An arginine on one strand of bacterial 5-hydroxyisourate hydrolase marked the site studied here, which also took in hydrophobic strand residues and the C-terminal tail. Variants of an 89-residue helical minibinder were compared against this target, each made from the best design so far, the incumbent. All structures and outcomes were computed by a predictive model, and none was measured in an assay.

Target sequence: MRRTTRSFLLVLVGSIGVWEAAGHSAESEGKPVATSQLSTHVLNTTTGKPAAGVLVVLHRQAGQDWDELKRAETDGRGRVSDLSVPEKALPAGTYRFVFETGKYFESQGTSTFFPRVEIIFVIEKTDEHYHVPLLISPYGYSTYRGS

Starting binder: MNYTEKQALDLKQDLEIIYMGIKLGLNPEKLISTLAGYYTGMSREALEEIFNTLYENGEFDHLGDVEEVRAAQIEIFRRFLEAYERARQ

Computed backbone of the complex, before any changes:
């Protein structure tokens, strides 16, 4: 049993048995940690690769309408790492991502059933990081709250 | 070991999206190879420290059945490290 726990970690992840604490978490108080409150990551499940160049538009619900807050394209790793408004935390509320996935698939020479994907989500705690990835194919998609 | 909070968050998110892709029936080999290549600037020891901390703290447990997720993440990270080592050669 003890061999199993330590051996699995040592075999799977290398030399874990001797860790000196990295000072990072202890020293992170003054670092601009989690300046990004909201991020996303787009994976093309047909190719098995990150989806680069996907336009992502962030809205906040305003009554019965949506106010656009920011837009960005996914990078070469399929990420948009900072969708927060600079120097302001996003307040608690209901938000929407619009992923222009139809345009993305068109640029790949691929037809899709979905002209775009809209994901509505809630931010309740303003001191948390919210990561809302999207997994896409021409005929299906999935989302989840990541970390 | 020396790593930033951003590096740790990036690895956490990459290991999560690999797991979620596998659940959707994706063969993970290409995705793992692609993502691991972004980490060749970090030491293996830093990556192991990040993973062990995340794993021991249950940071992946929200992704599904805890026993299944934990077993999958060990296997995912093992394959990730193999691809990482290939990318550094």

In the starting model, binder helix 1 supplied most of the interface. Its Asp10, Gln13 and Asp14 engaged that arginine, target Arg79, while Lys12, Gln13 and Glu16 hydrogen-bonded to the target's terminal Ser147. Binder Ile17, Met20 and Leu24 covered a patch that included target His41, Leu43, Leu135 and Tyr144. Helix 2 and the loop before it ran past target Thr45, Gly48, Lys49 and Arg77.

## Trial 1: E5T

Binder Glu5, in helix 1, had no stable target contact before its change to threonine. For this binder, E5T was predicted to be binding-neutral, and it was not kept. The pose shifted, and Thr5 only grazed target Ala26 and Glu27, probably too lightly to matter.

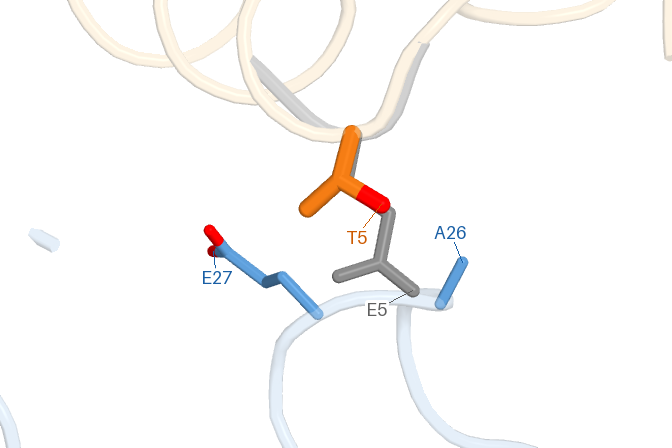
E5T near target Ala26 and Glu27, with the old side chain gray, the new one orange and target residues blue. These views use one predicted model apiece and draw its polar contacts as dashes; only those that persist from model to model count as bonds in the text.

## Trial 2: K30Q

K30Q removed the charge from binder Lys30, which lay against target Lys49 from helix 2. Compared with the incumbent, predicted binding was equivalent, so lysine stayed. In a shifted pose, Gln30 brushed target Thr47, Gly48 and Lys49. Any relief of repulsion between the lysines may have been offset by poorer packing.

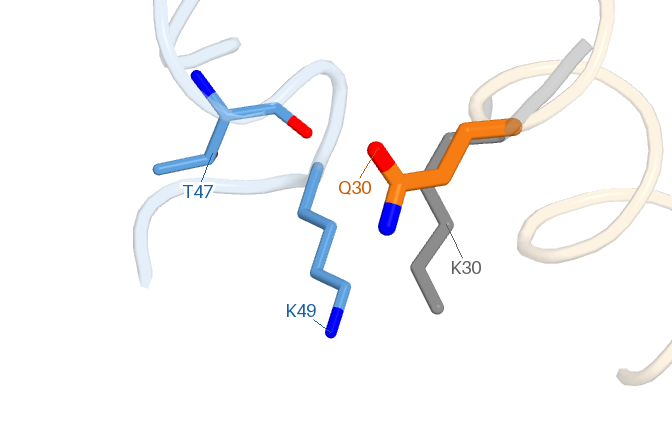
K30Q beside target Thr47 and Lys49.

## Trial 3: E49L and F77N

This trial changed binder Glu49 in helix 3 to leucine and Phe77 in helix 5 to asparagine. Neither had engaged the target consistently. The variant's modelled grip was no tighter or looser than before, and both changes were dropped.

The new residues also lacked lasting contacts. As the pose moved, binder Met1, Tyr3 and Lys6 met target Val33, while binder Leu31 left target Leu43, possibly an even exchange.

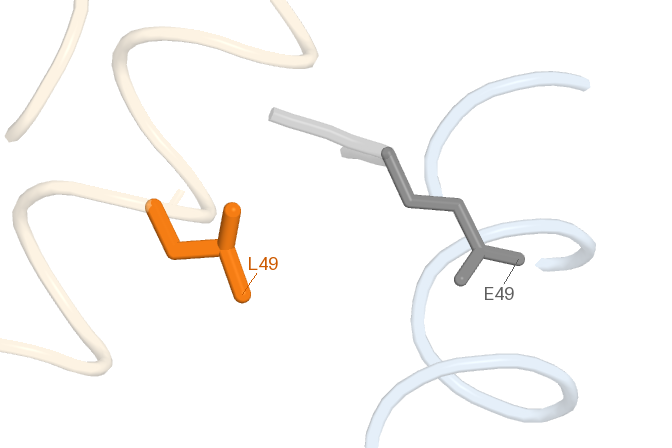
E49L, with no target residue near enough to draw.

## Trial 4: E5Y

E5Y put an aromatic ring in place of binder Glu5, which had no regular target partner. Grafting it onto the incumbent left the predicted grip unchanged, and the starting design remained. Despite a shift in pose, Tyr5 found no partner either, suggesting that this position contributed little.

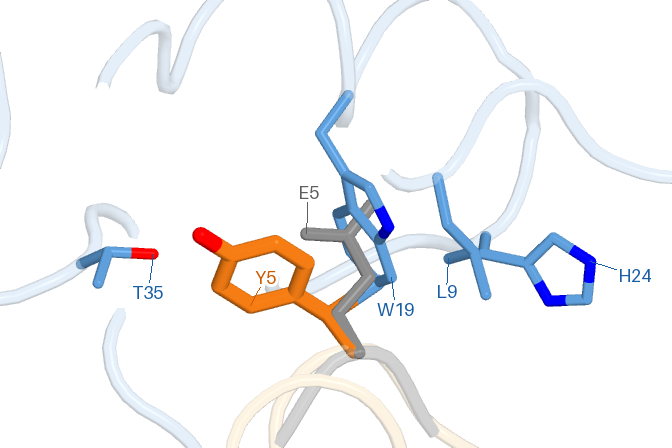
E5Y with target Leu9, Trp19, His24 and Thr35.

## Trial 5: K12N

Binder Lys12 in helix 1, which rested against target Ser147 and hydrogen-bonded to it, was changed to asparagine. K12N helped predicted binding and entered the incumbent.

In a shifted pose, Asn12 kept a hydrogen bond to Ser147 but not the packing. A short amide may supply that bond with less loss of flexibility than a long lysine, although the contacts alone did not explain the gain.

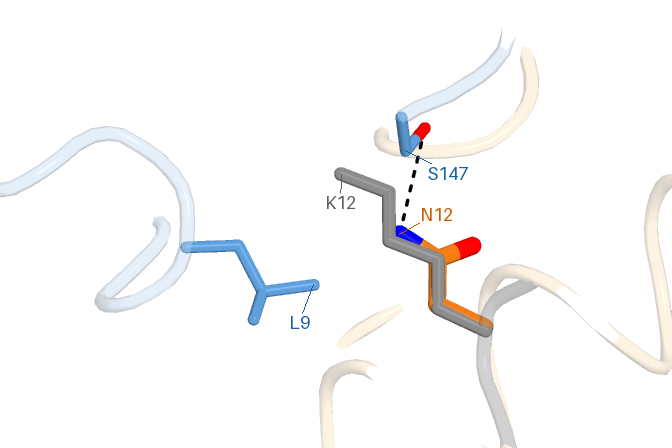
K12N with target Leu9 and Ser147.

## Trial 6: L35K

L35K introduced a charge into helix 2, where binder Leu35 had lightly touched target Pro50. Relative to the incumbent, predicted binding was far weaker, and the change was rejected.

The pose shifted, and Lys35 hydrogen-bonded to target His41. That bond probably could not repay the cost of stripping water from an ammonium group beside a largely nonpolar surface. Nearby target Arg77 may have added repulsion.

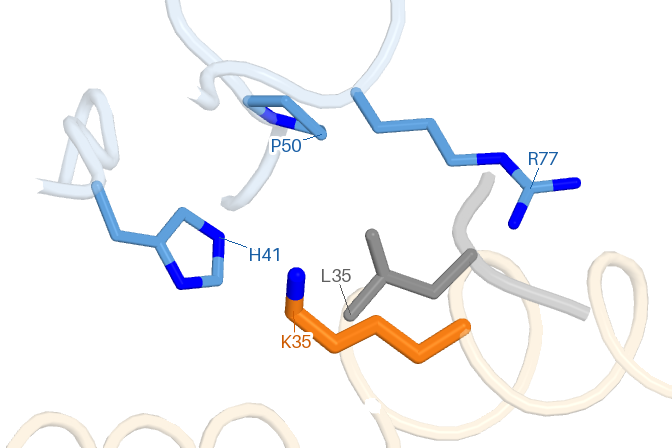
L35K among target His41, Pro50 and Arg77.

## Trial 7: N57H

Binder Asn57 in helix 3, which skimmed target Arg3 and Ser7, became histidine. The variant's computed grip was about as tight as before, so asparagine was retained. His57 held no stable contact. In the altered pose, binder Asp10 packed against target Arg79 and binder His62 hydrogen-bonded to the backbone of target Arg145, without evident benefit.

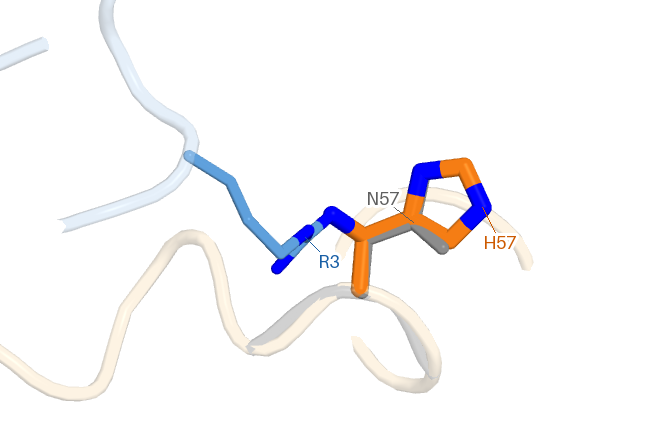
N57H near target Arg3.

## Trial 8: E56H

E56H replaced binder Glu56, a helix 3 residue without a persistent target contact. Adding it to the incumbent left the expected grip unchanged, and it was set aside. The pose moved, but His56 remained unengaged, consistent with a position outside the working interface.

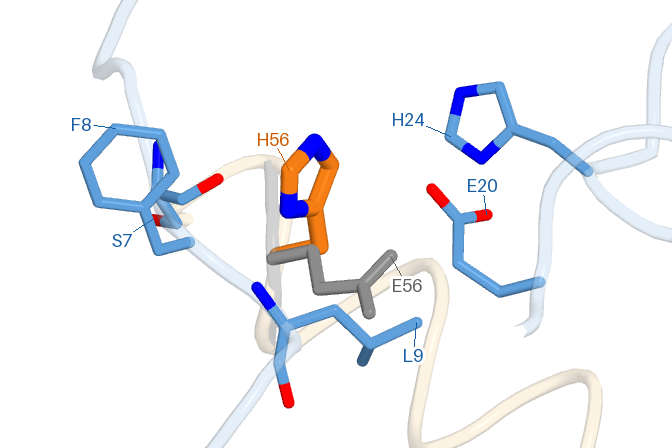
E56H with target Ser7, Phe8, Leu9, Glu20 and His24.

## Trial 9: L35F

L35F enlarged binder Leu35, the helix 2 residue in marginal contact with target Pro50. The change aided predicted binding and was carried forward with K12N.

Phe35 packed against target His41, Leu43 and Pro50. With the accompanying shift, binder Tyr38 reached target Pro50, binder Asp10 packed against target Arg79, and binder Glu59 made a backbone hydrogen bond to target Ser147. The ring probably filled space that leucine had left open, without the cost of burying a charge as lysine would.

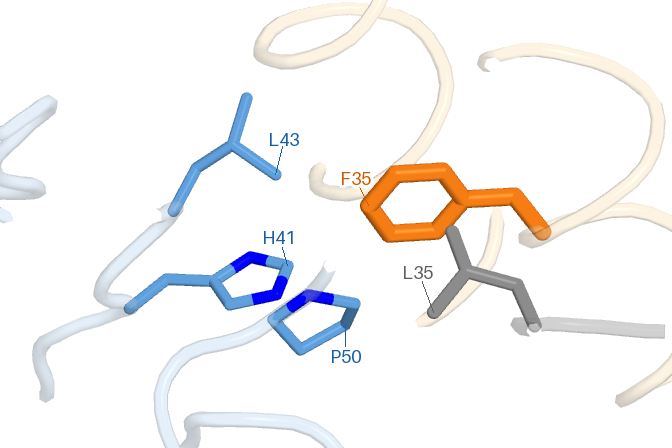
L35F with target His41, Leu43 and Pro50.

## Trial 10: L26A and L31T

Binder Leu26, in the loop after helix 1, became alanine, and Leu31 in helix 2 became threonine. The former had contacted target Thr45, and the latter target Leu43 and Gly48. Against the incumbent, the pair was predicted to bind more strongly, and both changes were kept.

Ala26 still met Thr45, and Thr31 retained Gly48 but not Leu43. In the shifted pose, binder Thr34 settled against target Lys49. Packing of binder Asp10 with target Arg79 and of binder Glu16 with target Gly146 was lost, as was the bond from binder Glu59 to target Ser147. Smaller side chains may have let helix 2 sit more comfortably, but neither change could be credited alone.

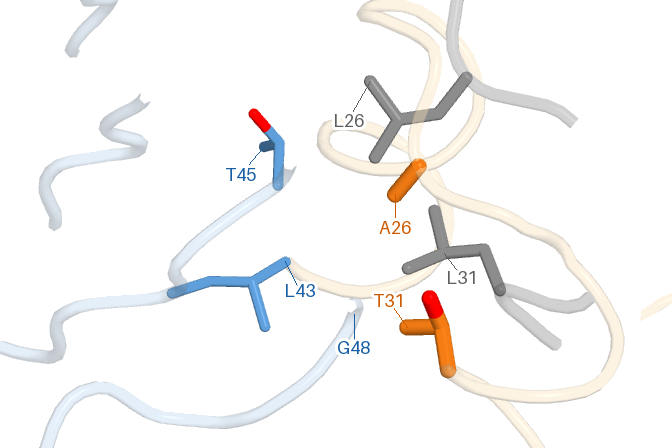
L26A and L31T with target Leu43, Thr45 and Gly48.

## Trial 11: D14L

Binder Asp14 in helix 1, which formed a salt bridge with target Arg79, was changed to leucine. The variant's predicted grip was far looser than before, and aspartate stayed.

Leu14 made only glancing contact with target His41 and Arg79. Binder Thr31 gained packing with target Leu43 and a hydrogen bond to the backbone of target Gly48, while binder Thr34 moved from target Lys49 to Pro50. These adjustments apparently could not replace the charge pairing, which a nonpolar side chain cannot provide.

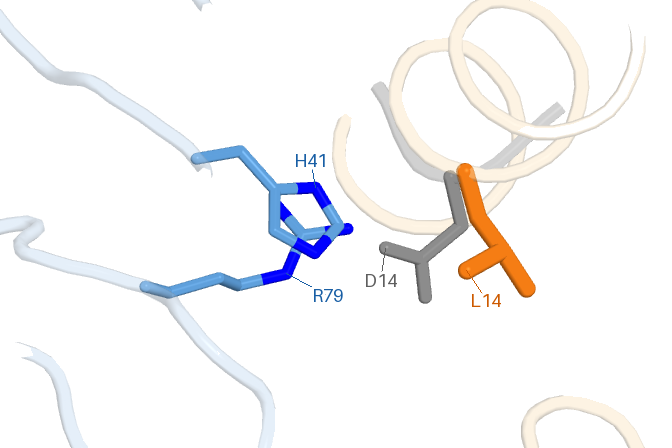
D14L beside target His41 and Arg79.

## Trial 12: Y3E

Y3E placed an acid in the binder's N-terminal loop, where Tyr3 had no sustained target contact. Grafted onto the incumbent, it left the modelled grip as it was and was not adopted. The pose shifted, but Glu3 found no steady partner, so its charge presumably had little to act on.

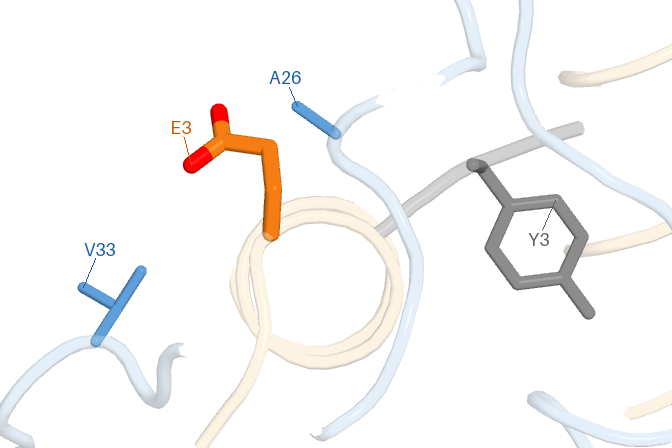
Y3E with target Ala26 and Val33.

## Trial 13: M20F

Binder Met20 in helix 1, which lay on target Leu135 and Tyr144, became phenylalanine. M20F was neutral for predicted binding, and methionine was retained. Phe20 covered the same residues. As the pose shifted, binder Leu9 reached target Ser147 and binder Leu63 left target Tyr144. Either hydrophobic side chain seemed adequate for this patch.

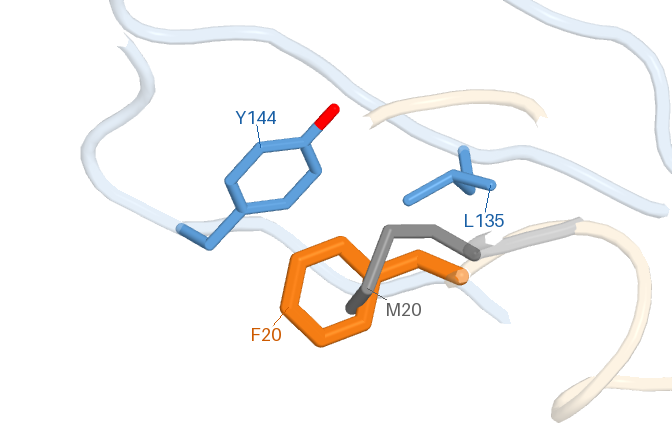
M20F with target Leu135 and Tyr144.

## Trial 14: Y3F

Y3F removed the hydroxyl from binder Tyr3, the unengaged loop residue. Computed binding was equivalent to that of the incumbent, which stood. Phe3 formed no lasting contact in the shifted pose. The similar results for tyrosine, glutamate and phenylalanine suggested that the target asked little of this position.

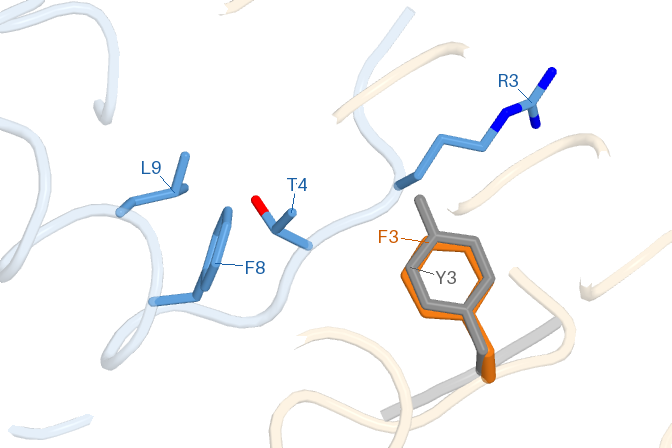
Y3F with target Arg3, Thr4, Phe8 and Leu9.

## Trial 15: D10Y

Binder Asp10 in helix 1, which held target Arg79 through a salt bridge and a backbone hydrogen bond, was changed to tyrosine. The predicted grip was neither tighter nor looser, and the change was not kept.

Tyr10 packed against Arg79 and hydrogen-bonded to target Ser81. These contacts may have compensated for those lost, particularly as binder Asp14 remained to pair with the arginine.

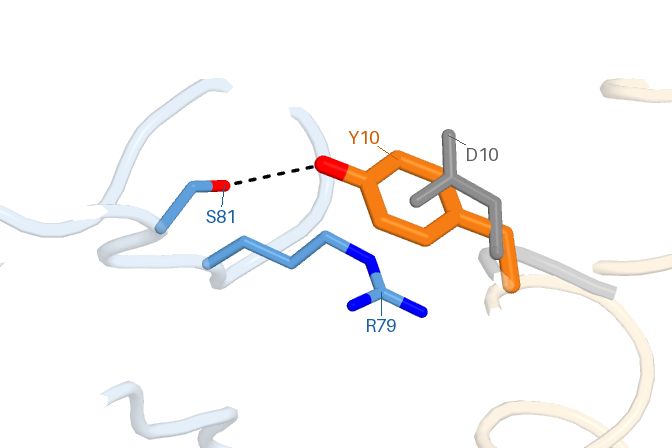
D10Y beside target Arg79 and Ser81.

## Trial 16: H62F

H62F altered helix 4, where binder His62 grazed target Arg145, Gly146 and Ser147. Introducing it left the incumbent's predicted grip about the same, so histidine stayed. Phe62 lay against target Arg6 and Gly146, but the pose moved and binder Leu63 lost target Tyr144, perhaps cancelling any gain.

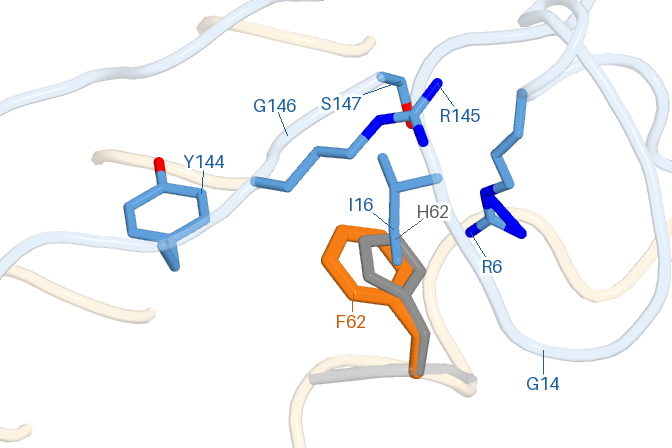
H62F with target Arg6 and the tail from Tyr144 to Ser147.

## Trial 17: A26H

Binder Ala26, the loop residue against target Thr45, became histidine. For this binder, A26H was computed to be binding-neutral, and alanine was retained.

His26 kept the packing and added a hydrogen bond to Thr45. In the new pose, binder Ile17, Leu24 and Thr31 gained packing with target Tyr144, Ser142 and Leu43, respectively. Binder Thr34, Phe35 and Tyr38 lost it with target Lys49, Leu43 and Pro50, so the change appeared mainly to redistribute contacts.

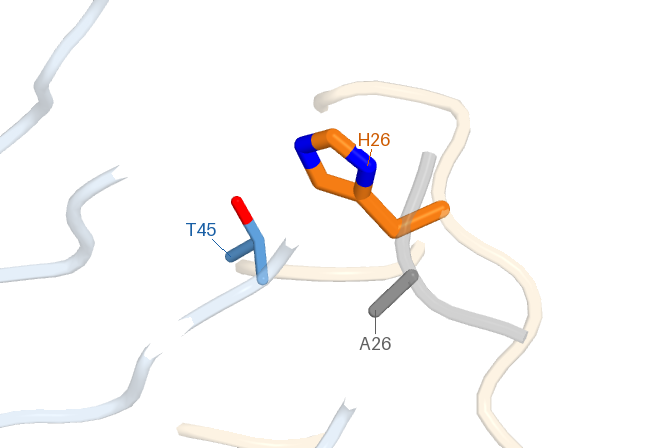
A26H beside target Thr45.

## Trial 18: K6W and I17L

K6W and I17L were made together in helix 1. Binder Lys6 had no stable partner, whereas Ile17 packed against target His41, Leu43 and Leu135 and made a backbone hydrogen bond to target Tyr144. Predicted binding matched the incumbent's, and neither change was kept.

Leu17 preserved those contacts and added packing with Tyr144, while Trp6 met target Leu10, His24 and Val33. As the pose shifted, target Arg77 gained a salt bridge with binder Asp14 and lost a backbone hydrogen bond with binder Tyr38. The contacts did not explain the lack of gain, and the two effects could not be separated.

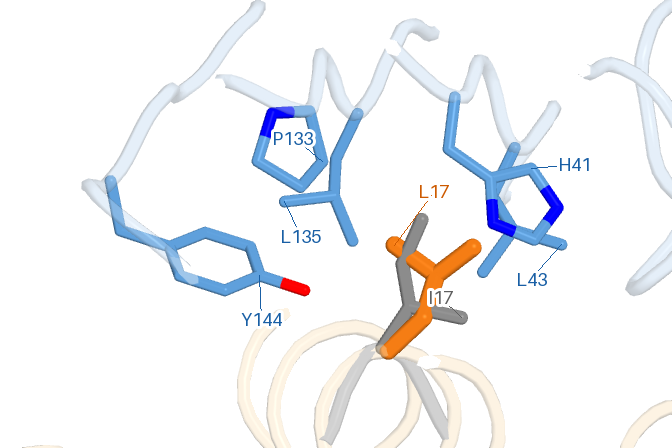
I17L among target His41, Leu43, Pro133, Leu135 and Tyr144.

## The resulting design

The best design carried K12N, L26A, L31T and L35F. It was predicted to bind far better than the start, and its interface was modelled with confidence.

Final binder: MNYTEKQALDLNQDLEIIYMGIKLGANPEKTISTFAGYYTGMSREALEEIFNTLYENGEFDHLGDVEEVRAAQIEIFRRFLEAYERARQ

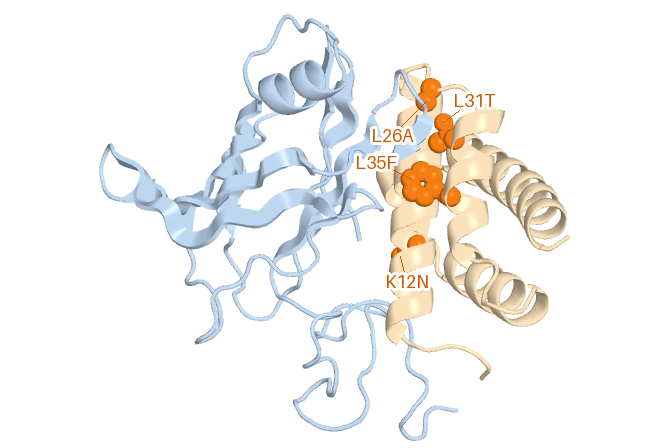
The final complex, with the target pale blue, the binder pale orange and side chains differing from the start as orange spheres.

The predictions favored a hydrophobic center with polar anchors on either side. Binder Ile17, Met20, Leu24, Phe35 and Leu63 covered target His41, Leu43, Pro50, Leu135 and Tyr144. An aromatic ring served best at binder position 35, while position 20 accepted methionine or phenylalanine. Target Arg79 called for an acid at binder position 14, supported by Gln13 and by aspartate or tyrosine at position 10. Target Ser147 was held by binder Asn12, Gln13 and Glu16, with the short amide preferred to lysine at position 12. Near target Thr45 and Gly48, binder Ala26 and Thr31 were together favored over leucines.

The changes to avoid, by these predictions, were a positive charge at binder position 35 and a nonpolar replacement for Asp14. Changes at peripheral binder positions such as 3, 5, 56, 57 and 62 made little difference, and added contacts did not by themselves imply stronger predicted binding.